Interviewer: The target is a CARD domain-containing protein: YNLKNVIAFLTDSKLEEVRAEFIKRISTTVISQLLDDLLHQRILGDEELEEVNVKNKRQDQARMLIDNVRRKGPEASRLLIDFLLARDTYLAEQLGLQNVPAD

The starting nanobody is: QVQLVESGGGLVQAGGSLRLSCVVSGSISNILGMGWYRQAPGKQRELVAAILYDGSTFYVDSVKGRFTISKDNAKKTVYLQMNSLKPEDTADYFCNLVTSGGRLQEVWGQGTQVTVSS

The two are predicted to dock like this:
């Protein structure tokens, strides 16, 4: 065990808990930004990105995004949360995904 | 810069208790979690307990029920309450934190020695 791995496992559990609200609330703009971030970090590939983009409805795109990331494992789930905190801090905070403030 | 300063180590008889403190100082971004490691002579450093930003905790089996990790956000401090101490708990104890900064970043303290006498 190490702290990074424990954080990754518990973070993925948190994503599972908030999945429904993530799908309900995330905007199309933030979905696009997250997909770009995840592709840049090579968490998702071009095929997985296309699976999201071919969906017509925002909720279907959001569902495909979070489910694809979670299937990649706990480290991918942690990175999704980091990107969401950067792209939509308000939503991340409402989902309880924010870190404890240091200052 | 972020610094971690441990305190509270010392010599204690078996069955006794100690509380370790880890004070976070300096300017710090998002802390994902904090934890305590220990390293006994001739052994690898091992995670003992962790606490995440949302209050979730983790303990290794050897300390579960005896050790409690907690935090005080106002004091920027993480504690490890160690009860029912055993000689095998003798080690250097290190505070560690993980922060988000694009990639996971770790910060380590210098450690505090715990010695449990029989």
């Amino acid at each position: 065990y190490n702290l990074k791995n424990v954080i990754a496992f518990l973070t993925d559990s948190k994503l599972e808990e908030v999945r429904a609200e993530f799908i309900k609330r995330i905007s199309t703009t933030v979905i696009s930004q997250l997909l770009d971030d995840l592709l840049h970090q090579r968490i998702l590939g071009d095929e997985e990105l296309e699976e999201v983009n071919v969906k017509n409805k925002r909720q279907d795109q959001a569902r495909m995004l979070i489910d694809n990331v979670r299937r990649k494992g706990p480290e991918a789930s942690r990175l999704l949360i980091d990107f969401l905190l950067a792209r939509d801090t308000y939503l991340a905070e409402q989902l309880g995904l924010q870190n404890v403030p240091a200052d | 810069q972020v610094q971690l300063v441990e305190s509270g180590g010392g010599l204690v008889q078996a069955g006794g208790s100690l509380r370790l403190s880890c004070v976070v100082s300096g300017s710090i971004s998002n802390i994902l979690g904090m934890g305590w490691y220990r390293q006994a002579p001739g052994k690898q450093r091992e995670l003992v307990a962790a606490i995440l930003y949302d209050g979730s905790t983790f303990y290794v089996d050897s300390v579960k029920g005896r050790f409690t990790i907690s935090k005080d956000n106002a004091k920027k401090t993480v504690y490890l309450q160690m009860n029912s101490l055993k000689p095998e708990d003798t080690a250097d104890y290190f505070c560690n934190l993980v922060t988000s900064g694009g990639r996971l970043q770790e910060v380590w303290g210098q450690g505090t020695q715990v010695t449990v006498s029989s």

Designer: All structures and outcomes here are computed predictions, and none has been tested by experiment.

Interviewer: What does V98A do? The binder's Val98, in CDR3, rests against target Leu3 and Ile7.

Designer: Predicted affinity is about the same, so the starting sequence remains the working design. Alanine keeps the contact with Leu3 but loses Ile7, suggesting that valine's extra reach matters little here.

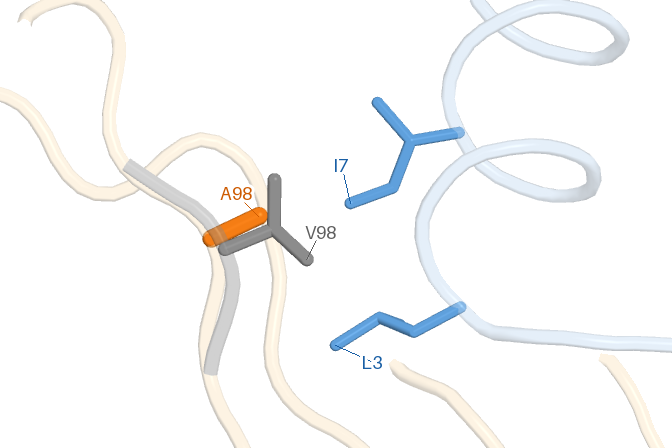
V98A near target Leu3 and Ile7, with the old side chain gray, the new one orange and target residues blue. Dashes in these pictures mark polar contacts in a single prediction; the text goes by what most predictions agree on, which may be fewer bonds.

Interviewer: And G35V, where the CDR1 glycine only grazes target Leu3?

Designer: The variant is predicted to bind more weakly, so glycine stays. No reliable binding arrangement emerges. There may be too little room for a branched side chain.

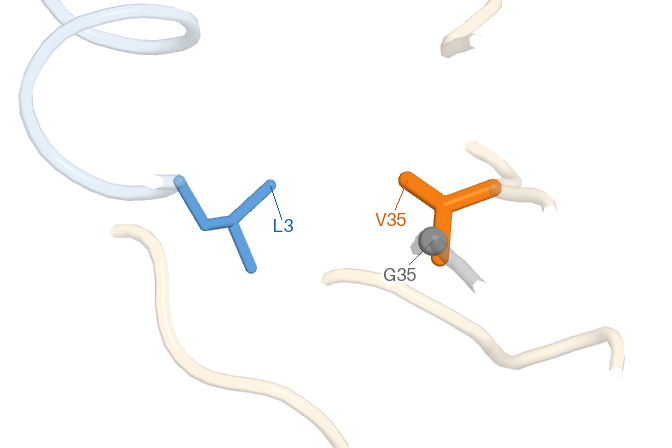
G35V beside target Leu3.

Interviewer: In CDR2, Tyr53 lies against the target's loop residues Gln98, Asn99 and Val100. What about Y53V?

Designer: Predicted affinity hardly moves, and tyrosine is retained. Valine contacts only Asn99, while binder Leu104 gains packing and a backbone hydrogen bond with target Glu75. Either tyrosine's loop contacts contribute little, or that gain offsets their loss.

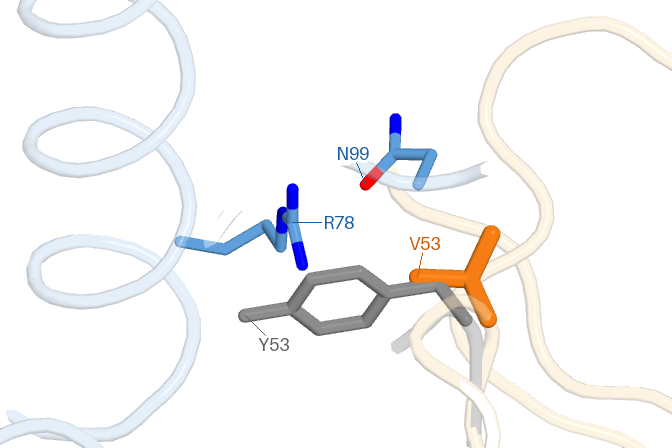
Y53V with target Arg78 and Asn99.

Interviewer: What about Y53F, which removes just the hydroxyl from that loop-facing tyrosine?

Designer: Predicted affinity is much higher, and this becomes the working design. The ring now meets Thr11, Arg78 and Ile81 on the target's helices, and the backbone of binder Ile31 gains a hydrogen bond to Arg78. Without a hydroxyl needing water or a polar partner, the ring can probably settle against the nonpolar parts of those side chains.

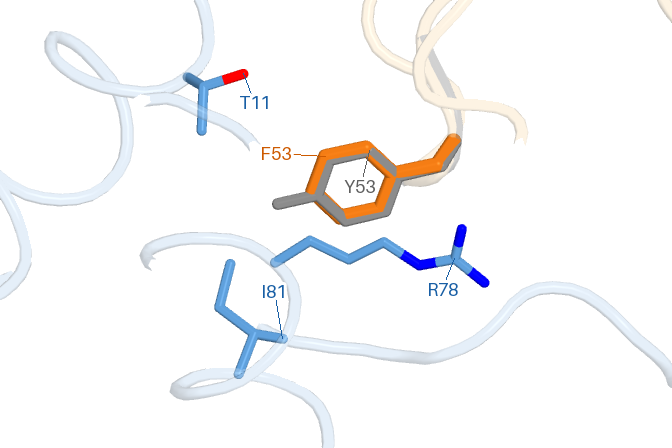
Y53F with target Thr11, Arg78 and Ile81.

Interviewer: How does G35E fare, at the glycine that skims target Leu3?

Designer: It is predicted to bind far more weakly and is dropped. Glutamate reaches target Ile7, but the binder shifts, and its Tyr37 loses a hydrogen bond to the backbone of Leu3. Since valine is also disfavored, crowding seems a likelier common cause than charge.

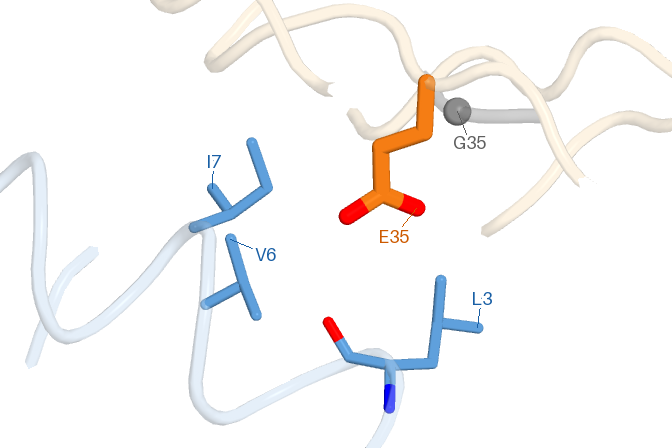
G35E with target Leu3, Val6 and Ile7.

Interviewer: Binder Phe53 touches target Thr11, Arg78 and Ile81, and binder Asn96 touches target Leu3. What comes of F53W/N96R?

Designer: There is no real change in predicted affinity, and neither substitution is kept. Tryptophan contacts target Thr11, Arg78 and Val100, while arginine still meets Leu3. Binder Asp54 gains a salt bridge to target Lys14, but some packing on target Ile7 and Lys4 disappears. A larger ring seems tolerable, though the substitutions could mask each other.

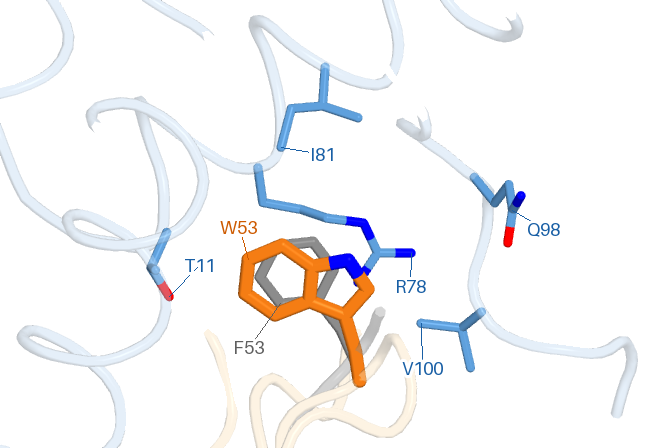
F53W with target Thr11, Arg78, Ile81 and Val100.

Interviewer: L32F/F53L changes that same phenylalanine along with CDR1's Leu32, which contacts target Ile7, Pro74, Glu75 and Arg78. What happens?

Designer: Predicted affinity is much lower, so the pair is set aside. Binder Phe32 keeps only Ile7 and Arg78, Leu53 leaves the helices for target Asn99, and binder Ile31 loses its hydrogen bond. Removing the ring at 53 is a plausible cause, but this trial cannot separate the two effects.

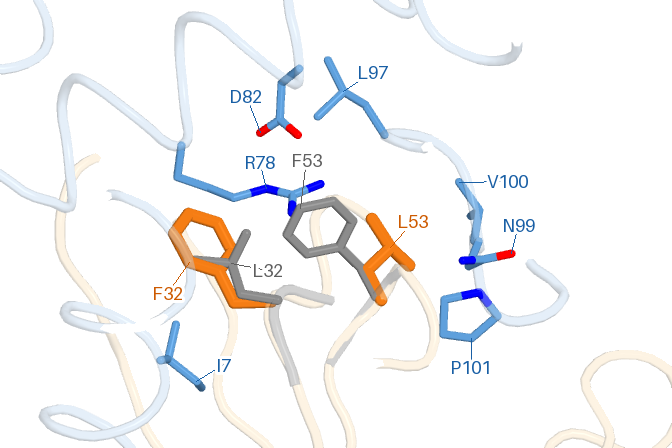
L32F/F53L with target Ile7, Arg78 and Asn99.

Interviewer: CDR2's Asp54 only brushes target Lys14, Gln98 and Val100. What does D54L give?

Designer: A design predicted to bind more tightly, so leucine is carried forward. It lies against target Lys14 and Leu97, while target Thr11 switches partners from binder Phe53 to Leu52. Lysine has a long hydrocarbon stem beneath its charge, and together with Leu97 that probably suits a nonpolar neighbor.

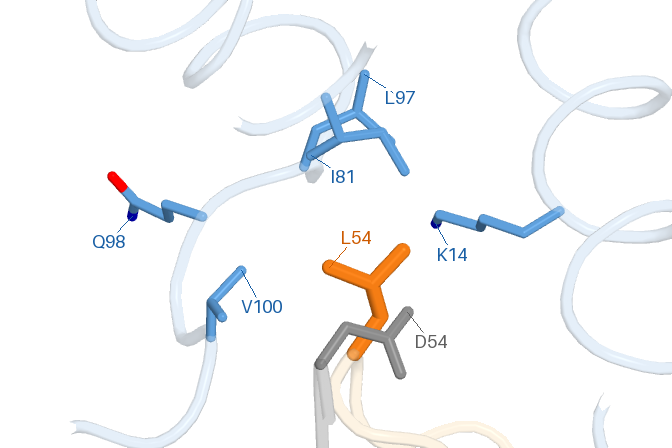
D54L with target Lys14, Ile81 and Leu97.

Interviewer: Nearby, binder Leu52 sits against target Leu10 and Thr11. What about L52S?

Designer: Predicted affinity falls sharply, and the working design keeps leucine. The variant cannot be placed on the target with confidence. In this version of the binder, a small polar serine may give up hydrophobic contact that is needed.

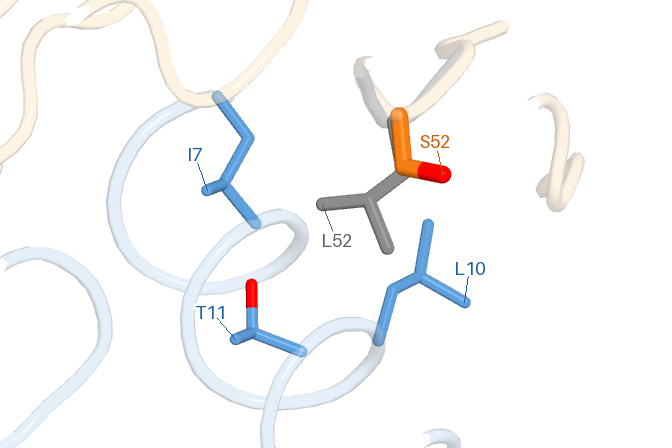
L52S overlaid on the earlier pose, with target Ile7, Leu10 and Thr11.

Interviewer: And F53V, now that the ring's steady partner is target Arg78?

Designer: That variant is predicted to bind much more weakly, so phenylalanine stays. Valine touches target Arg78 and Val100, but binder Leu54 trades target Leu97 for Ile81. Valine roughly matches tyrosine yet falls well short of phenylalanine, which suggests that the site favors a broad ring without a hydroxyl.

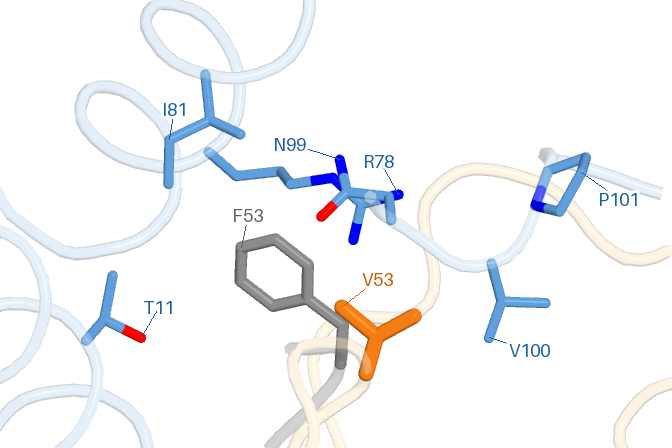
F53V with target Arg78, Ile81 and Val100.

Interviewer: In CDR1, Ser29 has no steady target contact, and Gly33 just skims target Leu3 and Ile7. How does S29N/G33Q do?

Designer: Its predicted affinity is far lower, and both substitutions are discarded. There is no dependable pose to inspect. Glutamine might crowd the target's helix where glycine fits, but a cost from the asparagine cannot be excluded.

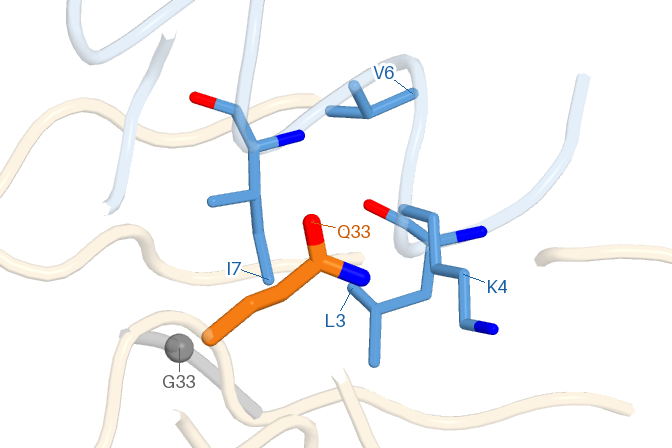
G33Q overlaid on the earlier pose, with target Leu3 and Ile7.

Interviewer: What about L54I, at the leucine touching target Lys14 and Leu97?

Designer: The two are about level in predicted affinity, so leucine remains. Isoleucine holds Lys14 but not Leu97, and binder Leu52 regains target Ile7. Hydrophobic character may matter more here than exact branching.

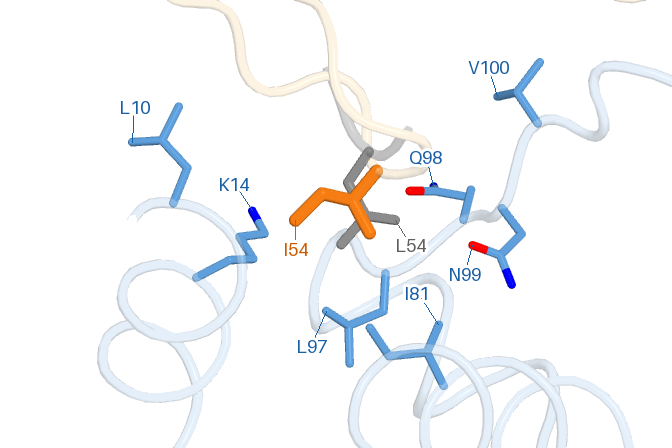
L54I with target Lys14 and Leu97.

Interviewer: CDR2's Ala50 makes only glancing contact with target Leu3 and Val6. What is the effect of A50I?

Designer: Binding is predicted to be much weaker, and alanine is kept. Isoleucine does contact both residues, but the binder's framework Leu47 loses Val6. The added bulk probably disturbs packing that is already close.

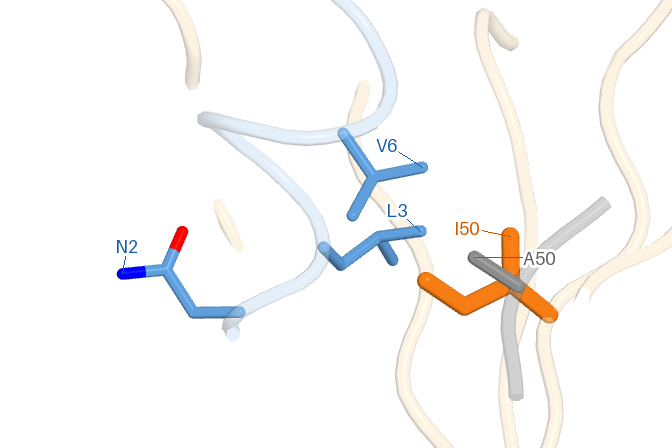
A50I with target Asn2, Leu3 and Val6.

Interviewer: Binder Ile31 hydrogen-bonds through its backbone to target Arg78. What does I31V do?

Designer: Predicted affinity is higher, and valine joins the working design. The backbone bond survives, binder Ser27 gains a hydrogen bond to target Asp103, and binder Ile28 meets target Pro101 and Ala102. The smaller side chain may let CDR1 lie closer to the target's C-terminal tail.

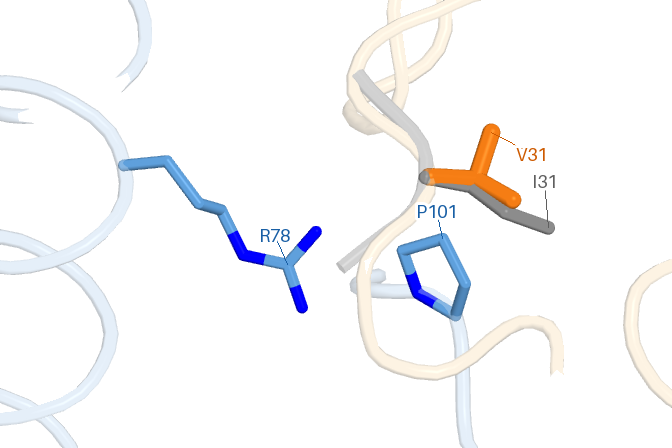
I31V with target Arg78 and Pro101.

Interviewer: And F58G, where the CDR2 ring lies against target Tyr1 and Val6?

Designer: The result is a far lower predicted affinity, so the ring stays. No trustworthy complex emerges. Glycine removes the whole side chain and loosens the backbone, probably costing an important hydrophobic contact.

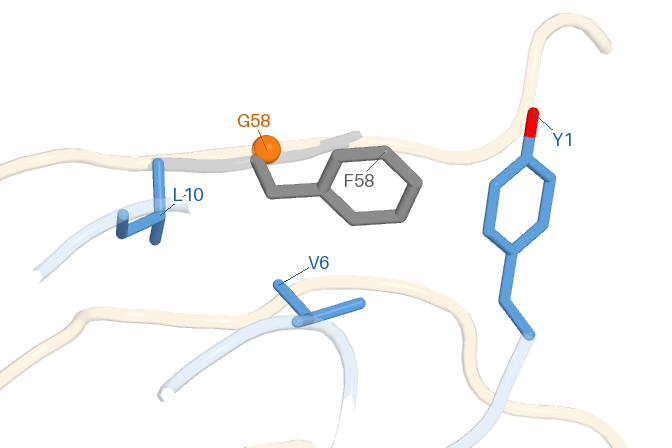
F58G overlaid on the earlier pose, with target Tyr1, Val6 and Leu10.

Interviewer: CDR3's Leu104 touches target Lys4 and Pro74, with a backbone hydrogen bond to Lys4. How about L104I?

Designer: It is predicted to bind more weakly and is not adopted. Isoleucine touches target Lys4 and Glu75 but lacks the hydrogen bond, and CDR1 loses contacts with the target's tail. Binder Glu106 does gain a salt bridge to Lys4. Branching next to the backbone may alter how CDR3 sits.

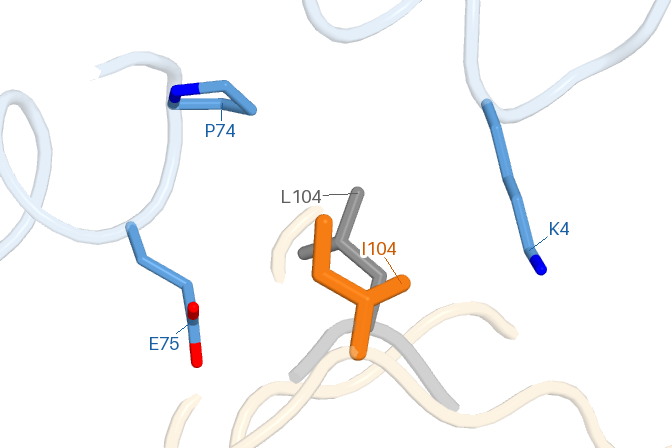
L104I with target Lys4, Pro74 and Glu75.

Interviewer: What about T57Q, at a CDR2 threonine that scarcely reaches target Leu10?

Designer: Predicted affinity is lower, so threonine stays. Glutamine is just as peripheral. Binder Ile28 and Ser29 lose contacts with the target's tail, but nothing local explains why.

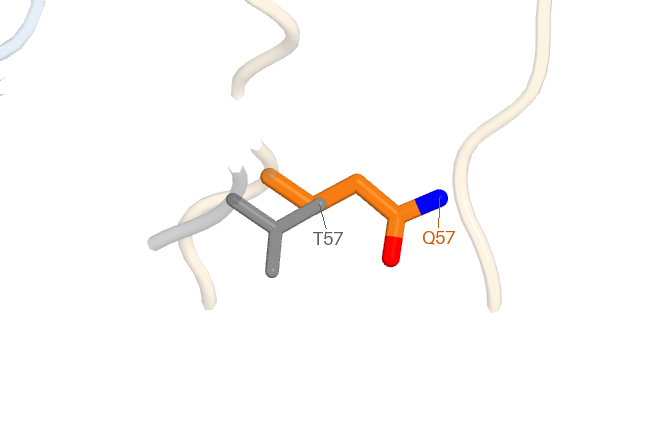
T57Q, with no target residue close enough to draw.

Interviewer: Binder Leu52 now contacts target Ile7, Leu10 and Thr11, while CDR3's Arg103 only grazes target Glu75. What happens with L52S/R103G?

Designer: The pair is predicted to bind more tightly, and both are kept. Serine retains only Leu10, and the backbone of binder Gly103 hydrogen-bonds to Glu75 in place of Gly102. Binder Val31, Leu54 and Phe58 gain target Pro101, Ile81 and Leu10, respectively. Glycine may relax CDR3 while neighbors cover for the missing leucine. Since L52S alone is strongly disfavored earlier, its effect seems to depend on R103G, the intervening I31V, or both.

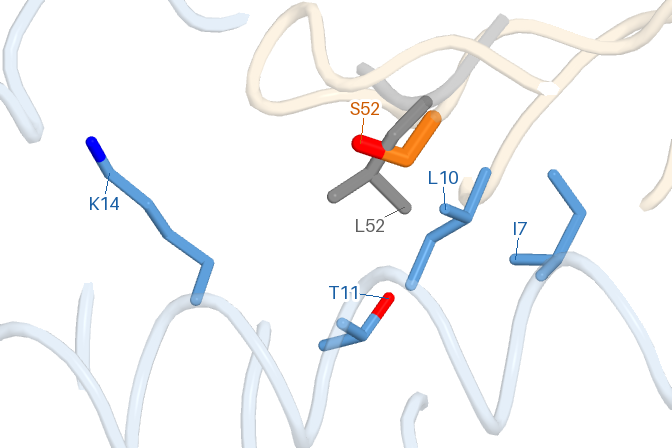
L52S with target Ile7, Leu10, Thr11 and Lys14.

Interviewer: Which design is best overall?

Designer: The one carrying I31V/L52S/Y53F/D54L/R103G. Its predicted affinity is much higher than at the start, and its interface is modelled with confidence.

Its sequence is: QVQLVESGGGLVQAGGSLRLSCVVSGSISNVLGMGWYRQAPGKQRELVAAISFLGSTFYVDSVKGRFTISKDNAKKTVYLQMNSLKPEDTADYFCNLVTSGGGLQEVWGQGTQVTVSS

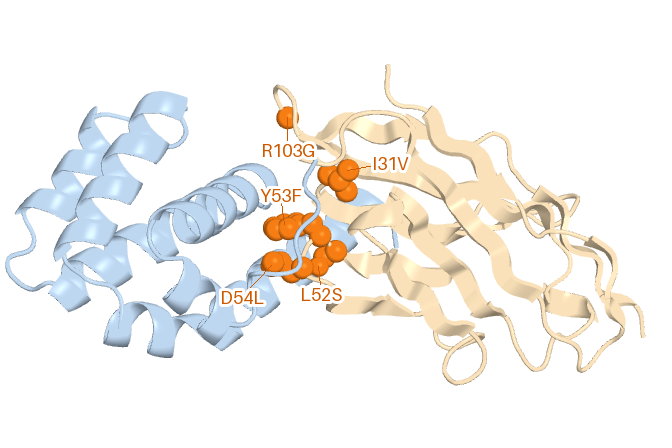
The final complex, with the target pale blue, the binder pale orange and the substituted side chains as orange spheres.

Interviewer: So what does this target want from a binder?

Designer: The predictions favor hydrophobic packing from CDR2. That means phenylalanine at 53 against target Thr11, Arg78 and Ile81, leucine or isoleucine at 54 beside target Lys14, and phenylalanine at 58 over target Tyr1, Val6 and Leu10. The binder's framework Tyr37 and Leu47 also meet target Leu3, though no trial varies them.

Around that core, they favor valine at 31, with CDR1 bonding to target Arg78 and Asp103, and leucine at 104 against target Lys4 and Pro74. Serine at 52 is favored only in the design that also has glycine at 103, whose backbone reaches target Glu75.

They argue against adding bulk at binder Gly35 or Ala50, and possibly Gly33, all of which face target Leu3. They also disfavor glutamine at 57 and removing the ring at 53 or 58.